# Designing an antibody Fv against a T9SS type A sorting domain-containing protein

Target, a T9SS type A sorting domain-containing protein: MGAFVAKLVPTGTNVNDDYIPGEYALSQNYPNPFNPVTVINFQTGVSSHVTLKLFDVLGNEVATIVNGEKSSGRYEVQFDATGLSSGVYFYRLQAGKYIETKKMMVVK

Starting Fv, numbered sequentially along each chain: VH: EVKLHQSGAELVNPGASVKISCKAPGYDINSFYIEWVKQRPGHGLEWIGEIDPFLGTANYNEKFKDKATFTADTSSNTAYMQLSSLTSDDSAVYYCAKIPPLYWGQGTTVTVSS VL: DIELTQSPSSMYASLGERVTITCKASQDIKNNLNWFQQKPGKSPKTLIYHATNLMDGVPSRFSGSGSGQDYSLIISSLEFEDMGIYYCLQYDEDPETFGGGTKLELK

All structures and binding effects here are computed predictions, not measurements.

## Design 1

Q: With threonine in place of heavy-chain Ser31 and phenylalanine in place of light-chain Tyr91, is binding tighter or looser?

A: Looser, the prediction says. In CDR-H1, Thr31 loses serine's hydrogen bond to the backbone of target Thr101, and the binder shifts. Phe91 still packs against target Lys97, so the lost bond is the likelier cause. The starting Fv remains our working design.

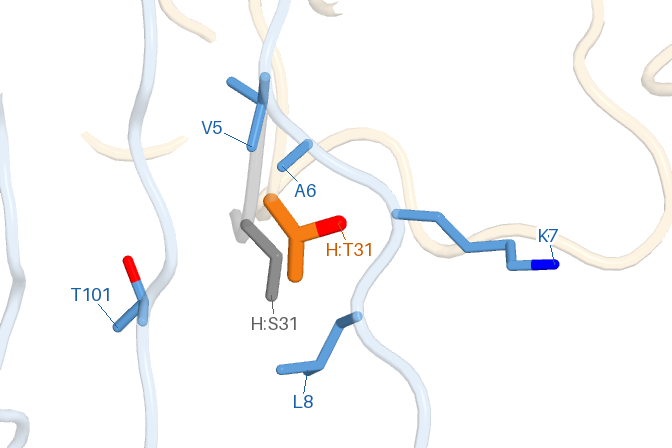
Threonine (orange) in place of heavy-chain Ser31 (gray), with target residues including Lys7 and Thr101 (blue). Throughout, dashed lines are the polar contacts of just the one model drawn; some don't hold up in repeat predictions, and the text doesn't count them.

## Design 2

Q: Your verdict on threonine in place of heavy-chain Ala58 and methionine in place of heavy-chain Ile99?

A: Beneficial, as modelled. In CDR-H3, isoleucine only grazes target Lys97, whereas the longer methionine packs against it. That probably explains the gain, since position 58 makes no lasting contact either way. Both mutations enter the working design.

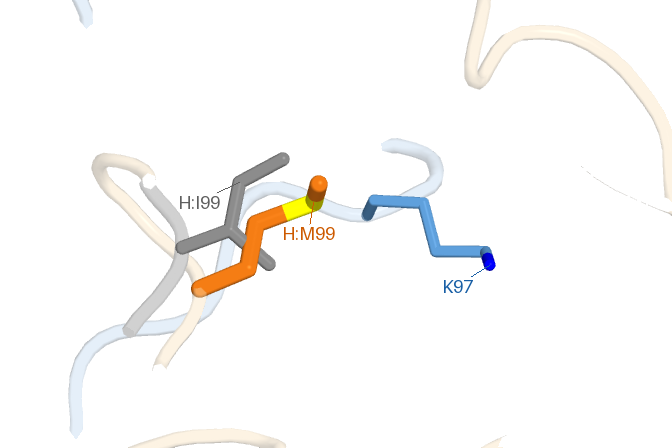
Methionine in place of heavy-chain Ile99, with target Lys97.

## Design 3

Q: Do leucine in place of heavy-chain Tyr33 and aspartate in place of light-chain Asn53 destabilize the association?

A: No, predicted stability is about the same. Leu33 gives up a hydrogen bond to target Gln94 but still rests against target Lys97 and Ile99, suggesting that packing matters more here. Asp53 brings a like charge near target Glu23, apparently tolerably. Neither mutation is kept.

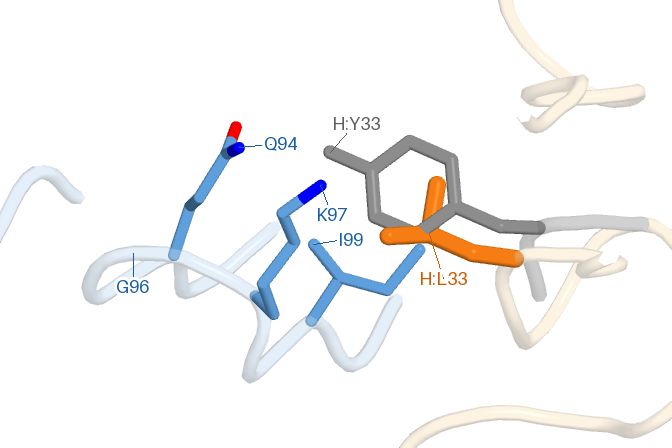
Leucine in place of heavy-chain Tyr33, with target Gln94, Lys97 and Ile99.

## Design 4

Q: Take leucine in place of heavy-chain Phe32, aspartate in place of heavy-chain Leu55 and arginine in place of light-chain Tyr49. Is binding strengthened, weakened or preserved?

A: Greatly weakened, by this estimate, and no reliable complex emerges. In the working design, Phe32 brushes target Ile99, Leu55 packs against target Phe55, and Tyr49 hydrogen-bonds to target Glu23. A charge beside Phe55 could be costly, but any of the three may contribute.

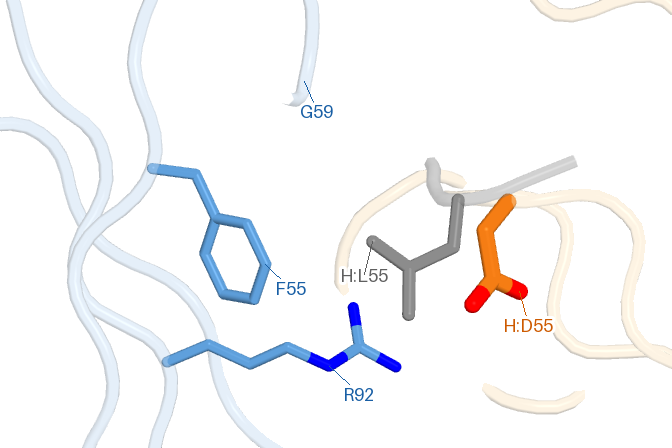
Aspartate in place of heavy-chain Leu55, with target Phe55, Gly59 and Arg92.

## Design 5

Q: Are leucine in place of heavy-chain Pro100 and lysine in place of light-chain Tyr49 harmful or helpful?

A: Neither; the prediction is roughly neutral. Proline touches target Tyr98 and Ile99, while leucine reaches target Tyr24, Lys97 and Tyr98. Lys49 swaps tyrosine's hydrogen bond and packing with target Glu23 for a salt bridge. However, heavy-chain Leu55 and Met99 lose their packing, perhaps cancelling the gains. The working design stands.

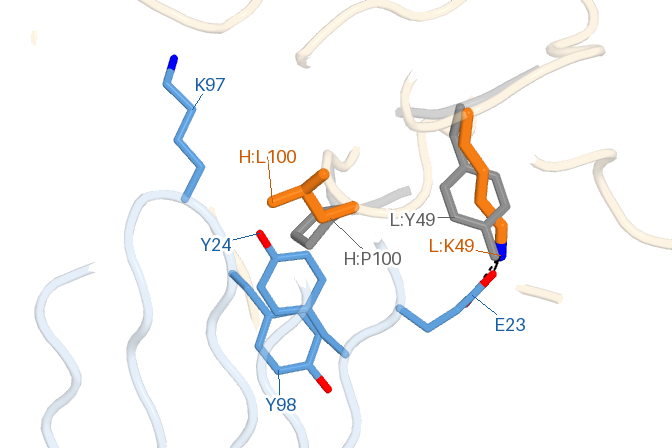
Leucine in place of heavy-chain Pro100 and lysine in place of light-chain Tyr49, with target Glu23, Tyr24, Lys97 and Tyr98, the old binder overlaid on the new pose.

## Design 6

Q: Does the Fv bind more tightly or more loosely with aspartate in place of heavy-chain Glu50 and glutamine in place of light-chain Asp94?

A: More loosely, as computed. The shorter Asp50 keeps the salt bridge to target Lys97 but loses the packing, and neutral Gln94 gives up its own bridge to that lysine. A new one from heavy-chain Glu35 apparently cannot compensate.

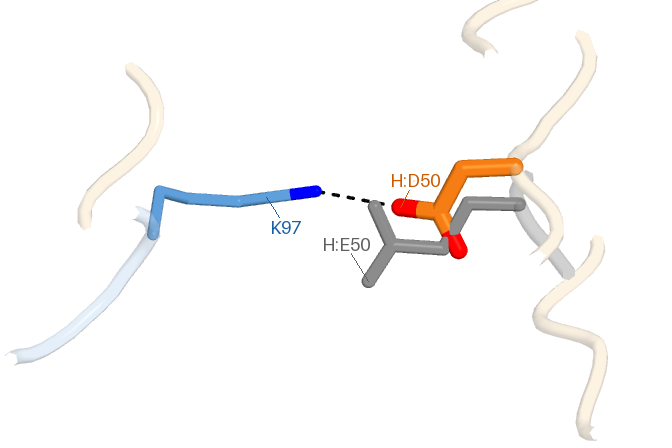
Aspartate in place of heavy-chain Glu50, with target Lys97.

## Design 7

Q: What is the verdict on tyrosine in place of heavy-chain Ser31 and asparagine in place of heavy-chain Asp52?

A: Highly detrimental in the prediction, which cannot place the binder with confidence. Asparagine removes the charge behind Asp52's salt bridge to target Arg92. Tyrosine may also be too bulky where serine now only skims target Ile99.

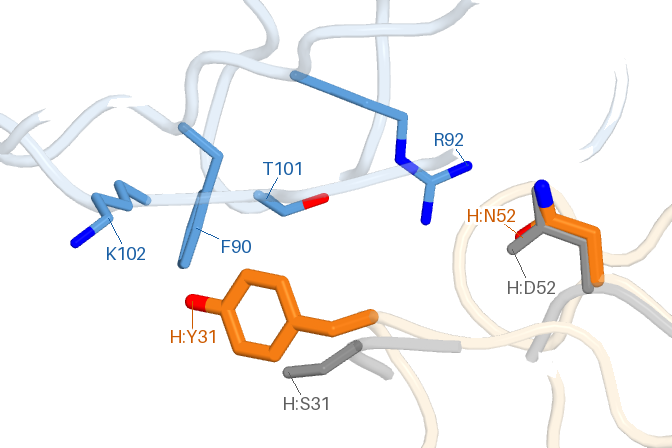
Tyrosine in place of heavy-chain Ser31 and asparagine in place of heavy-chain Asp52, overlaid on the earlier pose, with target Phe90, Arg92 and Thr101.

## Design 8

Q: Would you expect glycine in place of heavy-chain Leu55 and glutamate in place of light-chain Tyr49 to strengthen, weaken or preserve binding?

A: They weaken it sharply, by this estimate. Without a trustworthy structure we can only infer why: glycine has no side chain to lay against target Phe55, and glutamate may repel target Glu23.

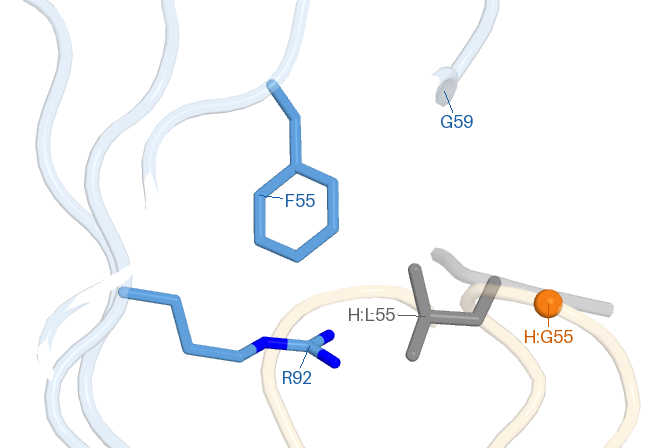
Glycine in place of heavy-chain Leu55, with target Phe55, Gly59 and Arg92.

## Design 9

Q: Do aspartate in place of heavy-chain Glu50 and leucine in place of light-chain Tyr49 make the association less stable?

A: Yes, far less stable as modelled, with no settled arrangement. Asp50 may again lose packing against target Lys97, and leucine cannot hydrogen-bond to target Glu23. Asp50 has a different partner than in design 6, so its own share stays uncertain.

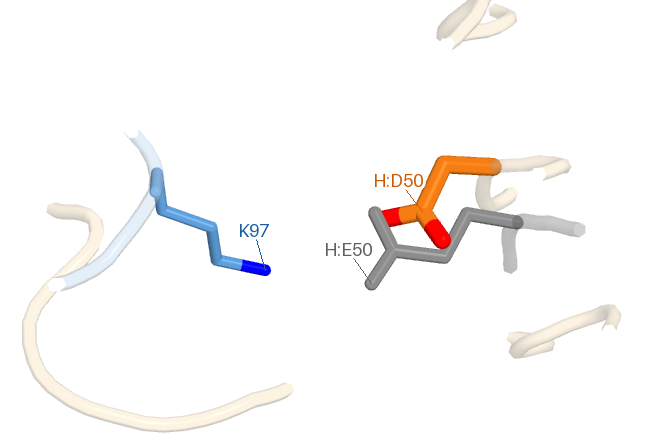
Aspartate in place of heavy-chain Glu50, with target Lys97.

## Design 10

Q: Harmful or helpful: tyrosine in place of heavy-chain Asp52 and histidine in place of light-chain Tyr49?

A: Very harmful, by prediction, and the binder's position is unresolved. Tyrosine cannot replace the salt bridge from CDR-H2 to target Arg92, and the shorter histidine may not reach target Glu23.

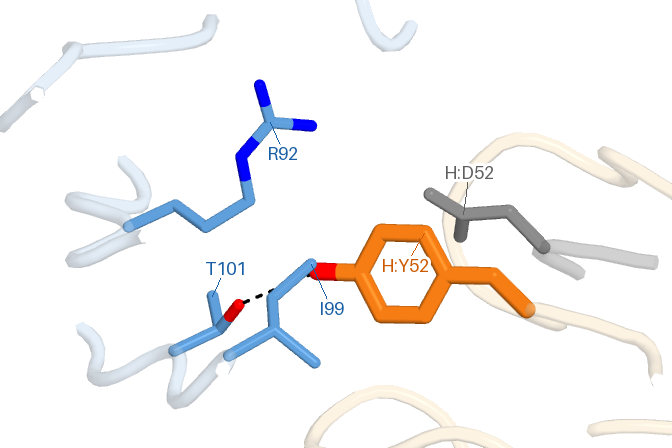
Tyrosine in place of heavy-chain Asp52, with target Arg92, Ile99 and Thr101.

## Design 11

Q: Can you tell me whether glutamine in place of heavy-chain Phe54 and tyrosine in place of light-chain Asn53 tighten or loosen binding?

A: Predicted binding is much looser, with no dependable complex. Phe54 lies against target Phe55, Phe90 and Arg92, a largely aromatic patch that polar glutamine probably suits poorly. Asn53 hardly meets target Glu23, though its replacement could matter too.

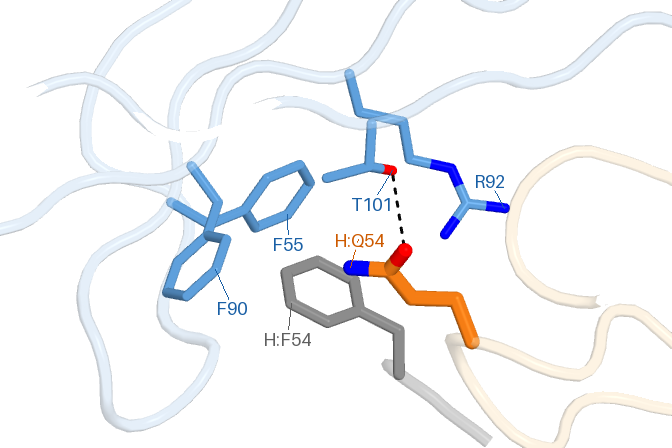
Glutamine in place of heavy-chain Phe54, with target Phe55, Phe90 and Arg92.

## Design 12

Q: Your verdict on aspartate in place of light-chain Tyr91 and methionine in place of light-chain Glu96?

A: Beneficial, as computed. In CDR-L3, Met96 trades a salt bridge to target Lys97 for packing, and Asp91 packs against that lysine as tyrosine does. Light-chain His50 gains contact with target Tyr24, while heavy-chain Glu50 loses its packing against the lysine. Perhaps methionine suits the lysine's hydrocarbon stem while aspartate keeps negative charge nearby. Both join the working design.

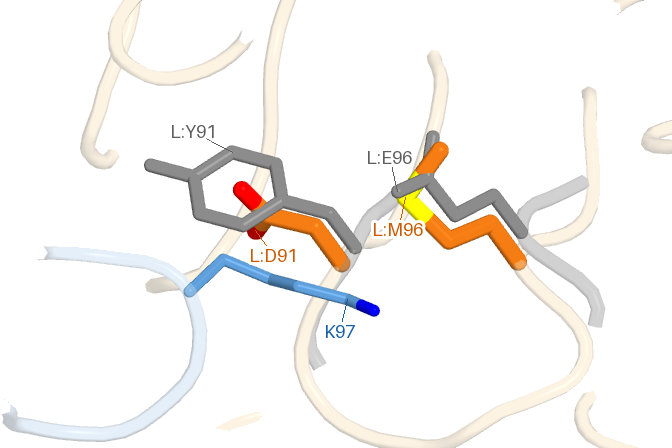
Aspartate in place of light-chain Tyr91 and methionine in place of light-chain Glu96, with target Lys97.

## Design 13

Q: Consider glycine in place of heavy-chain Phe32, valine in place of heavy-chain Phe54 and arginine in place of light-chain Asn53. Is the association less stable?

A: Yes, much less, in the prediction, and the binder shifts. Gly32 gains a backbone hydrogen bond with target Ile99, and Arg53 exchanges a bond to the backbone of target Gly22 for packing against target Val46. Val54 meets target Thr101 instead of the aromatic patch, plausibly the main loss.

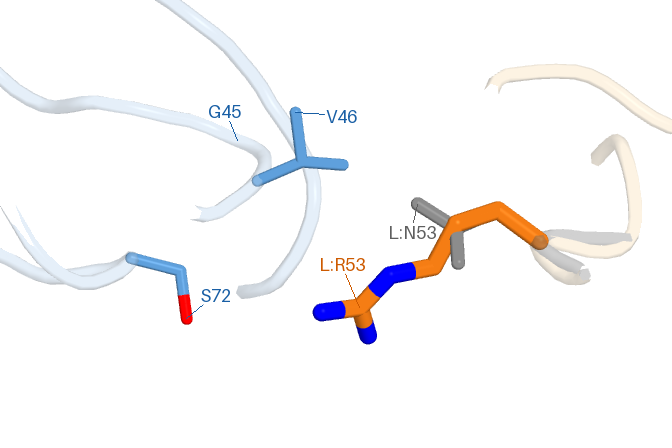
Arginine in place of light-chain Asn53, with target Gly45, Val46 and Ser72, the old binder overlaid on the new pose.

## Design 14

Q: Your best estimate for alanine in place of heavy-chain Met99, serine in place of heavy-chain Pro100 and phenylalanine in place of light-chain Asn53: stronger, weaker or unchanged?

A: Stronger, as modelled. In CDR-L2, Phe53 replaces asparagine's hydrogen bond with packing across target Pro21, Gly22 and Val46. Light-chain Tyr49 now bonds to that glycine's backbone, and light-chain His50 meets the valine. Ala99 largely lets go of target Lys97, while Ser100 contacts target Lys97 and Tyr98 rather than Tyr98 and Ile99. The ring may drive the gain, but no design isolates it. All three enter the working design.

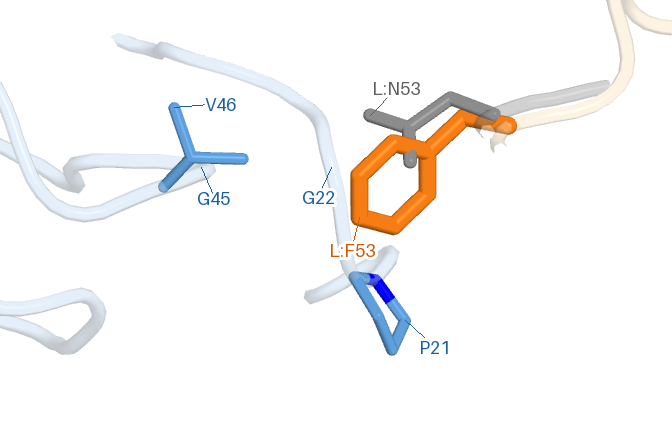
Phenylalanine in place of light-chain Asn53, with target Pro21, Gly22 and Val46, the old binder overlaid on the new pose.

## Design 15

Q: Do tyrosine in place of heavy-chain Glu50 and isoleucine in place of heavy-chain Leu55 harm or help the complex?

A: They are predicted to harm it. Tyr50 packs against target Lys97 without glutamate's salt bridge. Heavy-chain Glu35 supplies another, but light-chain Asp91 and Met96 lose their packing there. Ile55 leaves target Phe55 and merely grazes target Gly59, suggesting that shape matters alongside hydrophobicity.

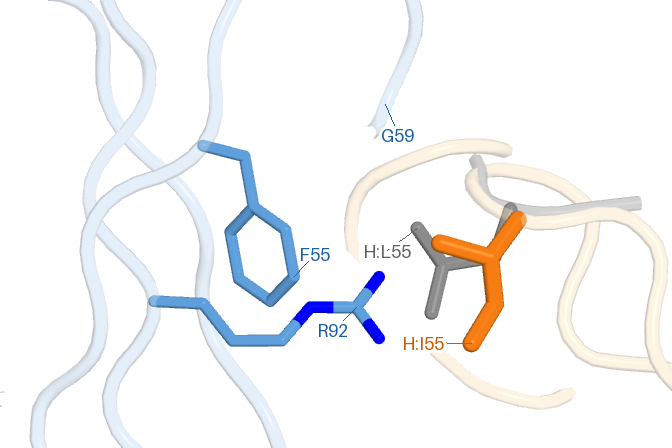
Isoleucine in place of heavy-chain Leu55, with target Phe55, Gly59 and Arg92.

## Design 16

Q: With glutamate in place of heavy-chain Phe32 and leucine in place of light-chain Phe53, is binding tighter or looser?

A: Far looser, as computed. Leu53 keeps target Gly22 and Val46 but misses target Pro21, and light-chain Tyr49 loses its hold on that glycine. Position 32 scarcely touches target Ile99 either way, so contacts do not explain any cost from glutamate.

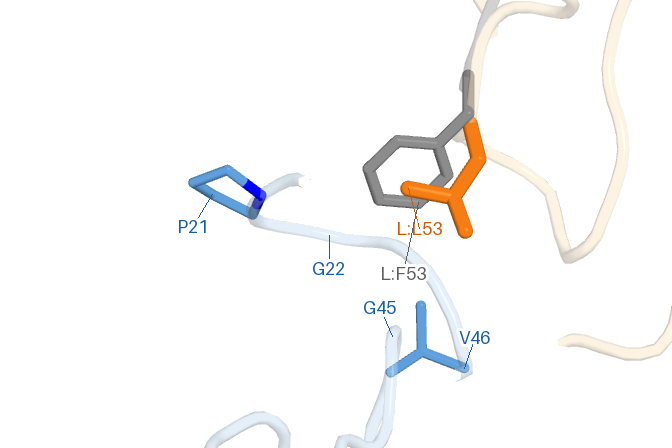
Leucine in place of light-chain Phe53, with target Pro21, Gly22 and Val46.

## What this target wants

Design 14, which builds on designs 2 and 12, is the best overall, with a confidently modelled interface and far better predicted binding than the start.

Its sequence: VH: EVKLHQSGAELVNPGASVKISCKAPGYDINSFYIEWVKQRPGHGLEWIGEIDPFLGTTNYNEKFKDKATFTADTSSNTAYMQLSSLTSDDSAVYYCAKASPLYWGQGTTVTVSS VL: DIELTQSPSSMYASLGERVTITCKASQDIKNNLNWFQQKPGKSPKTLIYHATFLMDGVPSRFSGSGSGQDYSLIISSLEFEDMGIYYCLQDDEDPMTFGGGTKLELK

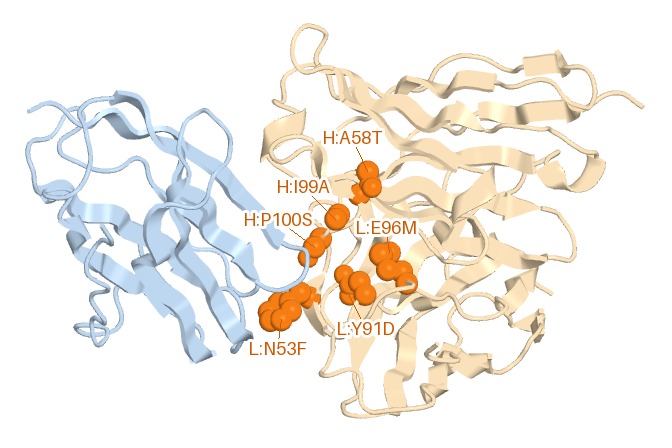
The final complex, with the target pale blue, the binder pale orange and side chains that differ from the start as orange spheres.

The predictions favor surrounding target Lys97 with both charge and packing: acids at heavy-chain 50 and light-chain 94, with heavy-chain Tyr33 and Ser100 and light-chain Asp91 and Met96 resting against it. At target Phe55, Phe90 and Arg92, they favor an acid at heavy-chain 52, an aromatic ring at 54 and leucine at 55. At target Pro21, Gly22 and Val46, they favor light-chain Phe53, supported by Tyr49 and His50.

They argue against removing those acids at heavy-chain 50 and 52 or light-chain 94, and against small or polar residues at heavy-chain 54 and 55. Every design replacing heavy-chain Phe32 fares far worse, perhaps because it supports its loop, and among replacements for light-chain Tyr49 only the lysine design holds level. Because the mutations come in groups, each preference remains an inference.